# Minibinder substitutions against (d)CMP kinase

The target is (d)CMP kinase from the Patescibacteria group.

Target sequence: MNIPFIRIITVSGRIGAGSTTLARNLAKTLSWKHIEGGEIFWEAVRKKMDLKSHDTHLRPDEEDLVFDQQLKKILEEDSNIILEAKLAGFNAQGVKGIFKILLVCENKKGEDQPQIRIDRLVNREGIIVEEAKKDVIEREKNDLEKWRKLYAAENPNWVYWDKQYYDLVINTYDTNQEEALKIVIQKIKNNSS

Starting binder: MIEIPEKMTSEQLASVLEQVLQEMLDKGEISQEEYEKLVKIVQLAAKTLSFSELKKVYRGLKKEYPGGSMAEYSKQMDKILGYSN

The predicted pose of the binder on its target:
């Protein structure tokens, strides 16, 4: 399905916010390809290392840079992609034809709900609860510190989930995946006019 | 014979993948140089990515090496990681 003025839809969110399910449902509904962060990592890193040559290896921290380059290449060159990655919306700033979605999991007071995000991971993944906690809390903290240094001029207030980077914010605390899908479809129809 | 836990940490998933890669090397399915690079990718992914993203590195490995030892373990791995049934 072609959508006027929209080549790519990006889906970002904090770990366990529901990005994968929405991205999968969008890809199915639009007959678009779903590409996600781990897949981007695999493609970027194996290409840089060139599995068939012994002269190529990664320098320290180069994995984030090659990931970022691959992400930007997709955003600039591809079409009919649901691109799910934490940094996808941030990297899509100023790129034409991108509709940027953020998922949040916030209670009625607007407070992020990490325990809900942890529970979702444990229920859906082959992950133990302690690793899910590590991903939601410690990995996120470490990722922010690293990405602030690499991409945000060490700004301590920068987060990749800043609402300014996105065209649409969906709260999965009180919106199920069927409702979320309908909201997106309605929004992209209205914006394409 | 590689044992695959029903619930894992990222380190345990990486260890399972490294053991499959070692078996692939032992059977001549990959070269020593491919093995060393693939192990580095798996170790880097386990350090850098969330568990959910690390699962996609497994999917990439399965796509790149769809036969042999990878195929022998992929049915069980897919079940445990939520890719099948």
């Amino acid at each position: 399905m072609n959508i006027p003025f929209i080549r790519i839809i990006t889906v970002s969110g904090r770990i366990g916010a529901g990005s994968t399910t929405l991205a999968r449902n969008l890809a199915k509904t639009l007959s678009w390809k779903h590409i996600e962060g781990g897949e981007i990592f695999w493609e970027a890193v194996r290409k840089k290392m060139d599995l068939k040559s012994h002269d190529t290896h990664l320098r320290p921290d180069e994995e984030d840079l090659v990931f970022d380059q691959q992400l930007k290449k997709i955003l600039e060159e591809d079409s009919n992609i649901i691109l799910e990655a934490k940094l996808a919306g941030f990297n899509a700033q100023g790129v034409k034809g991108i509709f940027k979605i953020l998922l949040v999991c916030e209670n009625k007071k607007g407070e992020d709900q990490p325990q809900i995000r942890i529970d979702r991971l444990v229920n859906r993944e082959g992950i133990i609860v302690e690793e899910a906690k590590k991903d939601v809390i410690e990995r996120e903290k470490n990722d922010l510190e690293k990405w602030r240094k690499l991409y945000a001029a060490e700004n301590p207030n920068w987060v990749y989930w800043d609402k300014q980077y996105y065209d649409l914010v969906i709260n999965t605390y009180d919106t199920n995946q069927e409702e979320a899908l309908k909201i997106v479809i309605q929004k992209i129809k209205n914006n394409s006019s | 014979m590689i044992e695959i836990p029903e619930k894992m940490t990222s380190e345990q998933l990486a260890s399972v993948l490294e053991q499959v890669l070692q078996e692939m090397l032992d059977k001549g399915e990959i070269s020593q140089e491919e093995y060393e690079k693939l192990v580095k990718i798996v170790q880097l992914a386990a350090k850098t990515l969330s568990f959910s993203e690390l699962k996609k590195v497994y999917r990439g490995l399965k796509k790149e090496y769809p036969g042999g030892s990878m195929a022998e373990y992929s049915k069980q791995m897919d079940k445990i990681l939520g890719y099948s049934n």

Nothing here has been measured: every structure and every effect on binding is a computed prediction.

## The N-terminal loop and the contact helices

Carrying T9Y, the predicted complex appears less stable than that of the starting binder, which remains the working design. Threonine in this binder loop rests against target I128 and E131, and tyrosine does too. Nearby, however, binder K7 loses a hydrogen bond to the backbone of target V122 and its contacts with G126 and I127, so the bulky ring may disturb how the loop sits.

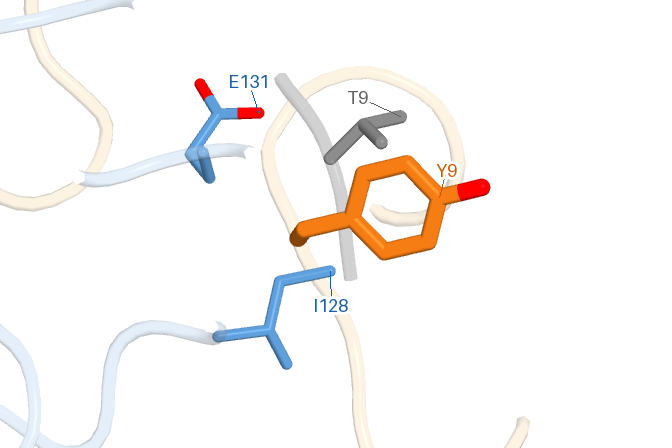
T9Y beside target I128 and E131, with the old side chain in gray, the new one in orange and target residues in blue. The close-ups each come from a single predicted structure, whose polar contacts are dashed; the text counts only contacts that most of the models share.

The computed binding call for E53V is a loss. On binder helix 3, glutamate touches target G38 and forms a salt bridge with target K86. Valine instead meets target F41 and R139 in a shifted pose. Those contacts apparently don't make up for the missing charge pair, and E53 stays.

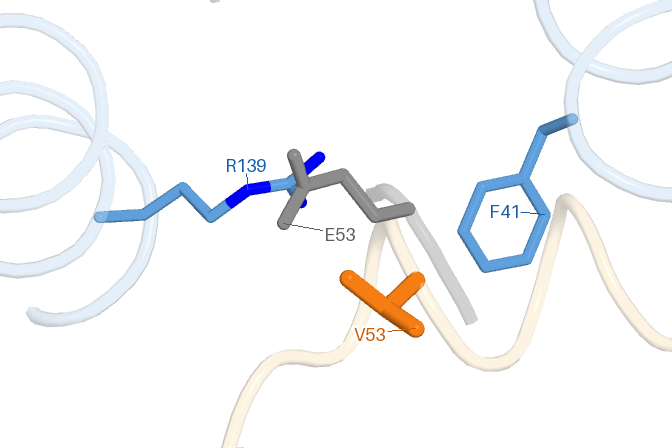
E53V with target F41 and R139, the old binder laid onto the new pose.

When you put I41R into the binder, predicted affinity falls sharply. The helix 2 isoleucine nestles among target W42, V45, R46 and M49. The arginine variant can't be placed reliably, so its contacts are unknown. A likely problem is pushing a long, charged side chain into a mostly hydrophobic patch beside another arginine.

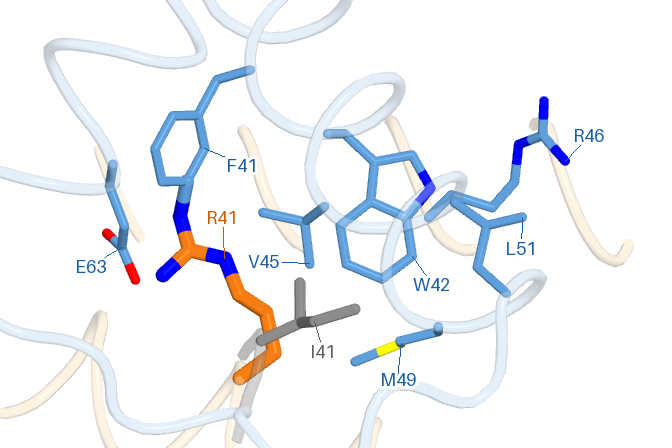
I41R among target F41, W42, V45, R46, M49, L51 and E63.

Engineered into the working design, E34D is predicted to preserve binding. This helix 2 glutamate only grazes target L51, and the shorter aspartate has no consistent partner. There seems to be little to lose here, but without a gain the substitution isn't kept.

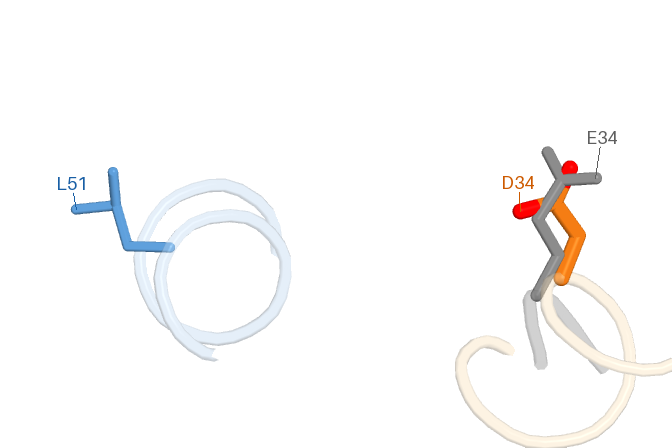
E34D near target L51.

With E53R in place, modelled binding falls. The binder gives up its contact with target G38 and its salt bridge to K86, and now holds a positive charge near target K146. Together with the valine result, this suggests that position 53 needs its negative charge.

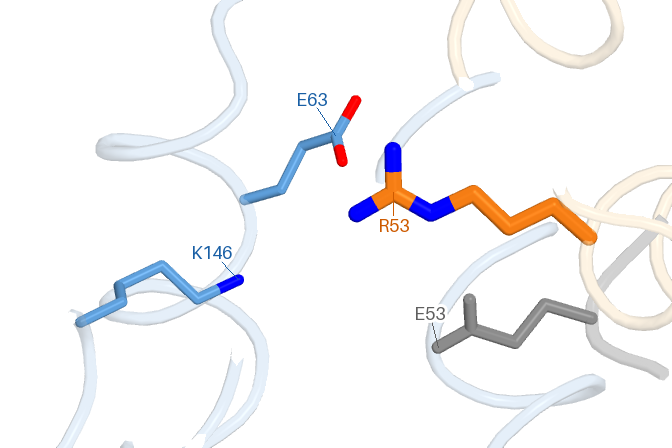
E53R with target E63 and K146, the old binder superimposed on the new pose.

## Around target W42 and the D50–H54 loop

The L61F form of the binder is expected to grip the target about as tightly, so L61 stays. Leucine and phenylalanine both reach from helix 3 to lie against target W42. Either hydrophobic side chain seems adequate, and the ring finds no additional partner.

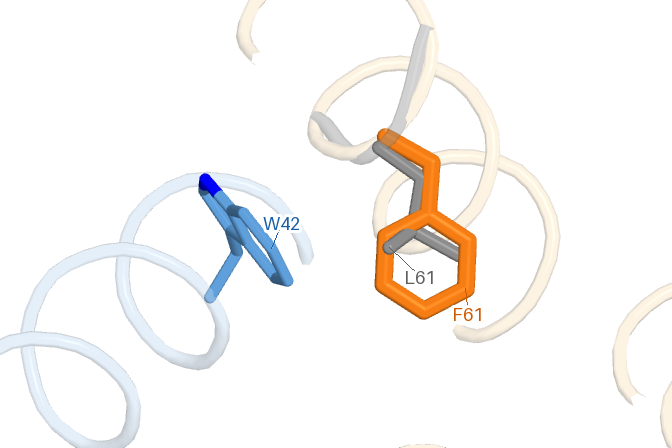
L61F against target W42.

With G60F, the modelled complex appears less stable than the working design's. Glycine on helix 3 scarcely reaches target W42, whereas phenylalanine presses against both E39 and W42. Meanwhile, binder E33 and K37 lose hydrogen bonds to target H54 and the backbone of M49 and D50. Added bulk on one helix may cost the other its fit.

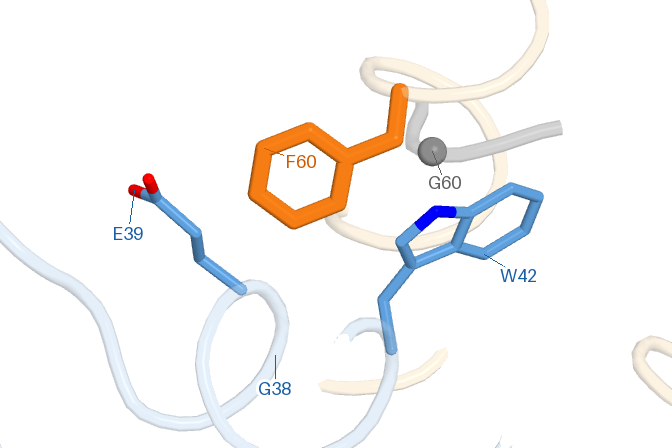
G60F beside target G38, E39 and W42.

For E34K, the predicted binding call is no change. Lysine replaces a glancing contact with target L51 with a salt bridge to target D50. However, binder E33 loses contacts with target H54, and binder K37 loses its hydrogen bond to the D50 backbone. These effects may cancel, and E34 is retained.

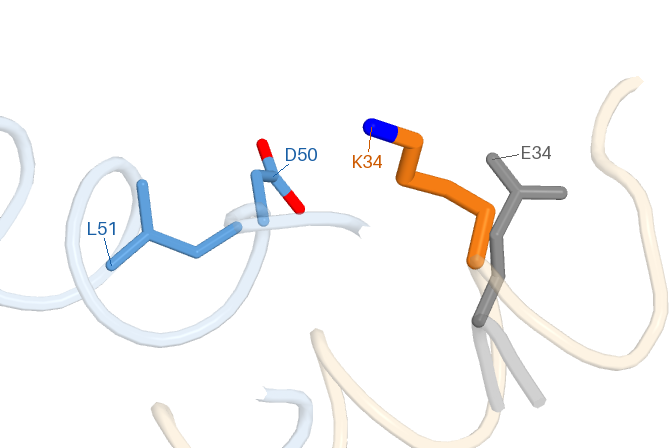
E34K near target D50 and L51.

Put L61P into the binder and predicted affinity drops steeply. Proline still touches target W42, as leucine does, and the loss of binder K56's contact with target G38 hardly explains so large an effect. The likelier cause is strain in helix 3: proline restricts the backbone and lacks the amide hydrogen needed for a helical hydrogen bond.

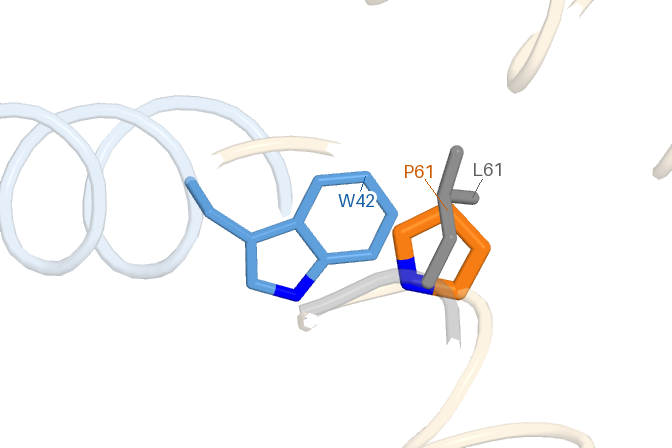
L61P next to target W42.

Introduced into the working design, E33R leaves computed binding about the same and isn't adopted. The helix 2 glutamate lies against target H54, hydrogen bonding to its side chain and backbone. Arginine keeps the contact and a side-chain hydrogen bond, and also touches target S53. Charge seems to matter little here.

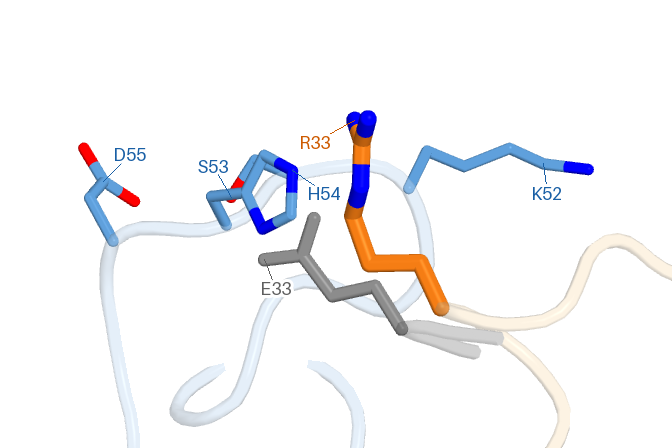
E33R alongside target K52, S53, H54 and D55.

With K40Q in place, predicted binding rises, and this variant becomes the working design. Both lysine and glutamine lean from helix 2 onto target M49, so the contacts don't explain the gain. A neutral amide may simply be easier than a charge to shield from water beside methionine.

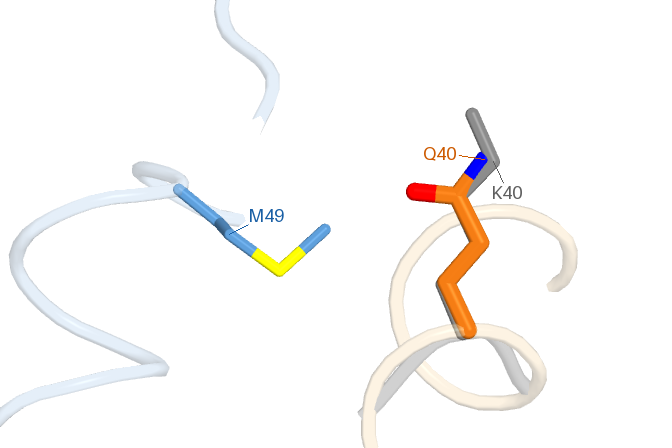
K40Q against target M49.

## Around target E125–I128 and E36–F41

The K55R form is predicted to hold the target about as tightly as the working design, so K55 stays. Both residues form a salt bridge from helix 3 to target E125. Arginine also lies against that glutamate, and backbone hydrogen bonds appear elsewhere, but lysine may already supply what matters at this position.

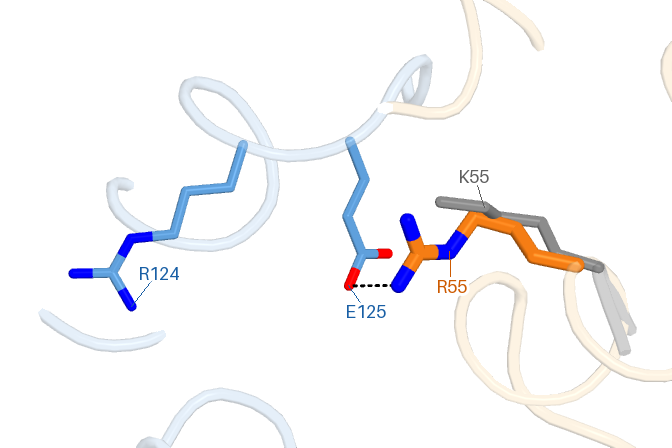
K55R near target R124 and E125.

Carrying A45H, the computed complex appears far less stable. Alanine on helix 2 fits against target F41, while histidine only brushes it and the pose shifts. Despite new contacts with target D135 and R139, binder Q40 loses target M49 and binder I41 loses target W42. The site probably has no room for a ring.

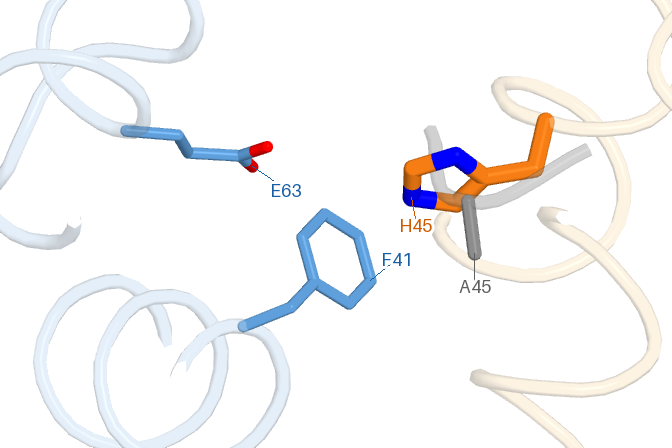
A45H with target F41 and E63.

The modelled binding call for K7I is a gain, and it joins K40Q in the working design. Before the substitution, this loop lysine touches target I128. Isoleucine makes no lasting target contact, but neighbouring binder M8 now settles against I128. The benefit may be indirect, through a better seating of the loop.

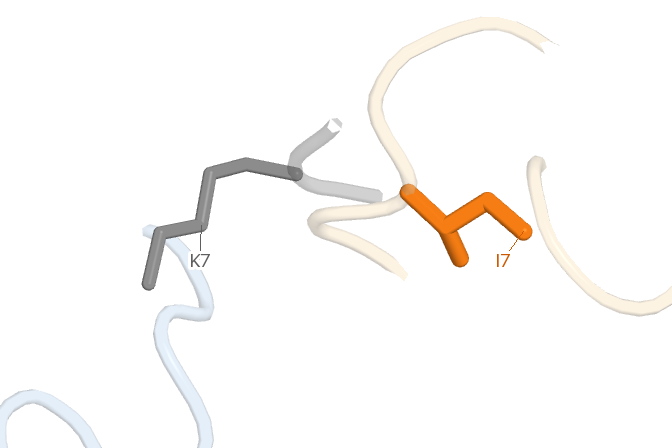
K7I with the old binder laid onto the new pose and no target residue close enough to draw.

When you add L44W, predicted affinity falls, so leucine stays. From helix 2, leucine contacts target F41 and E63. Tryptophan keeps E63 but trades F41 for V45 and L58. Farther away, binder M8, S50 and F51 lose interactions with target I128, D135 and E125, and binder E53 approaches the like-charged target E36. The large ring seems to be accommodated at the expense of the wider interface.

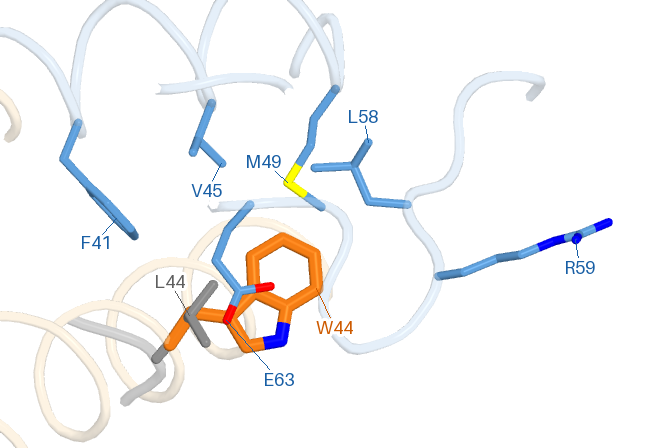
L44W among target F41, V45, M49, L58, R59 and E63.

The K56G form of the binder is predicted to grip more tightly, and it is carried forward. Lysine on helix 3 lies against target E36 and G38, while glycine only skims these and E39. Binder R59 now forms a salt bridge with target E39, and the backbone of binder G60 hydrogen bonds to target W42, although binder V57 loses target F41. Glycine usually destabilizes a helix, but removing this side chain may let its neighbours fit better.

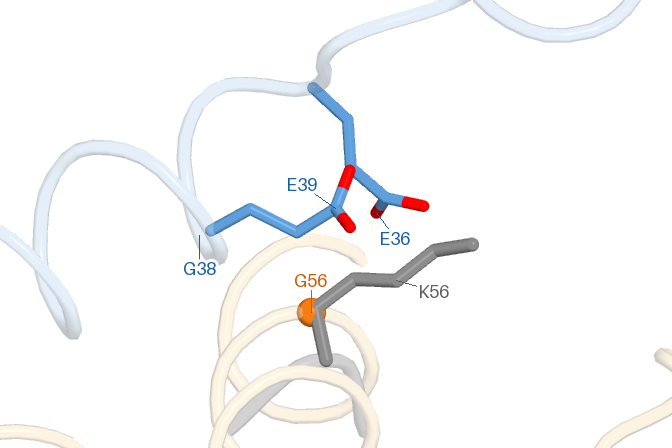
K56G beside target E36, G38 and E39.

## The interface as a whole

The best design is K7I/K40Q/K56G, predicted to bind far better than the starting binder.

Final sequence: MIEIPEIMTSEQLASVLEQVLQEMLDKGEISQEEYEKLVQIVQLAAKTLSFSELKGVYRGLKKEYPGGSMAEYSKQMDKILGYSN

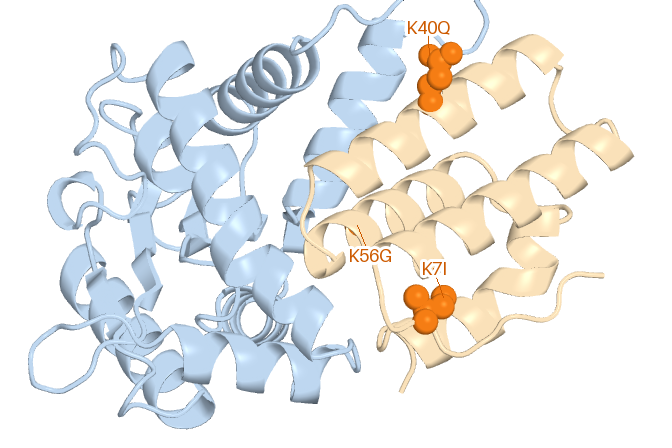
The final complex, with the target in pale blue, the binder in pale orange and the K7I/K40Q/K56G substitutions as orange spheres.

The predictions favor a closely fitted hydrophobic centre, with binder L38, I41, L44, A45, L49 and L61 covering the patch around target F41, W42, V45 and M49. They prefer isoleucine to a charge at 41, leucine to a large ring at 44, and a small side chain at 45. Position 61 accepts leucine or phenylalanine.

Around that centre, they favor an acid at binder 53 facing target K86, neutral glutamine at 40, isoleucine at 7, and glycine at 56 and 60. Either lysine or arginine at 55 pairs with target E125, while binder 33 and 34 tolerate charge reversal. Binder M8, S10 and K37 add hydrogen bonds, and R59 pairs with target E36 and E39, though no variant tests these directly.

The changes to avoid, going by the predictions, are a charge in the hydrophobic centre, proline within helix 3, loss of the acid at 53, and bulky rings at binder 9, 44, 45 or 60, even where they offer new local contacts.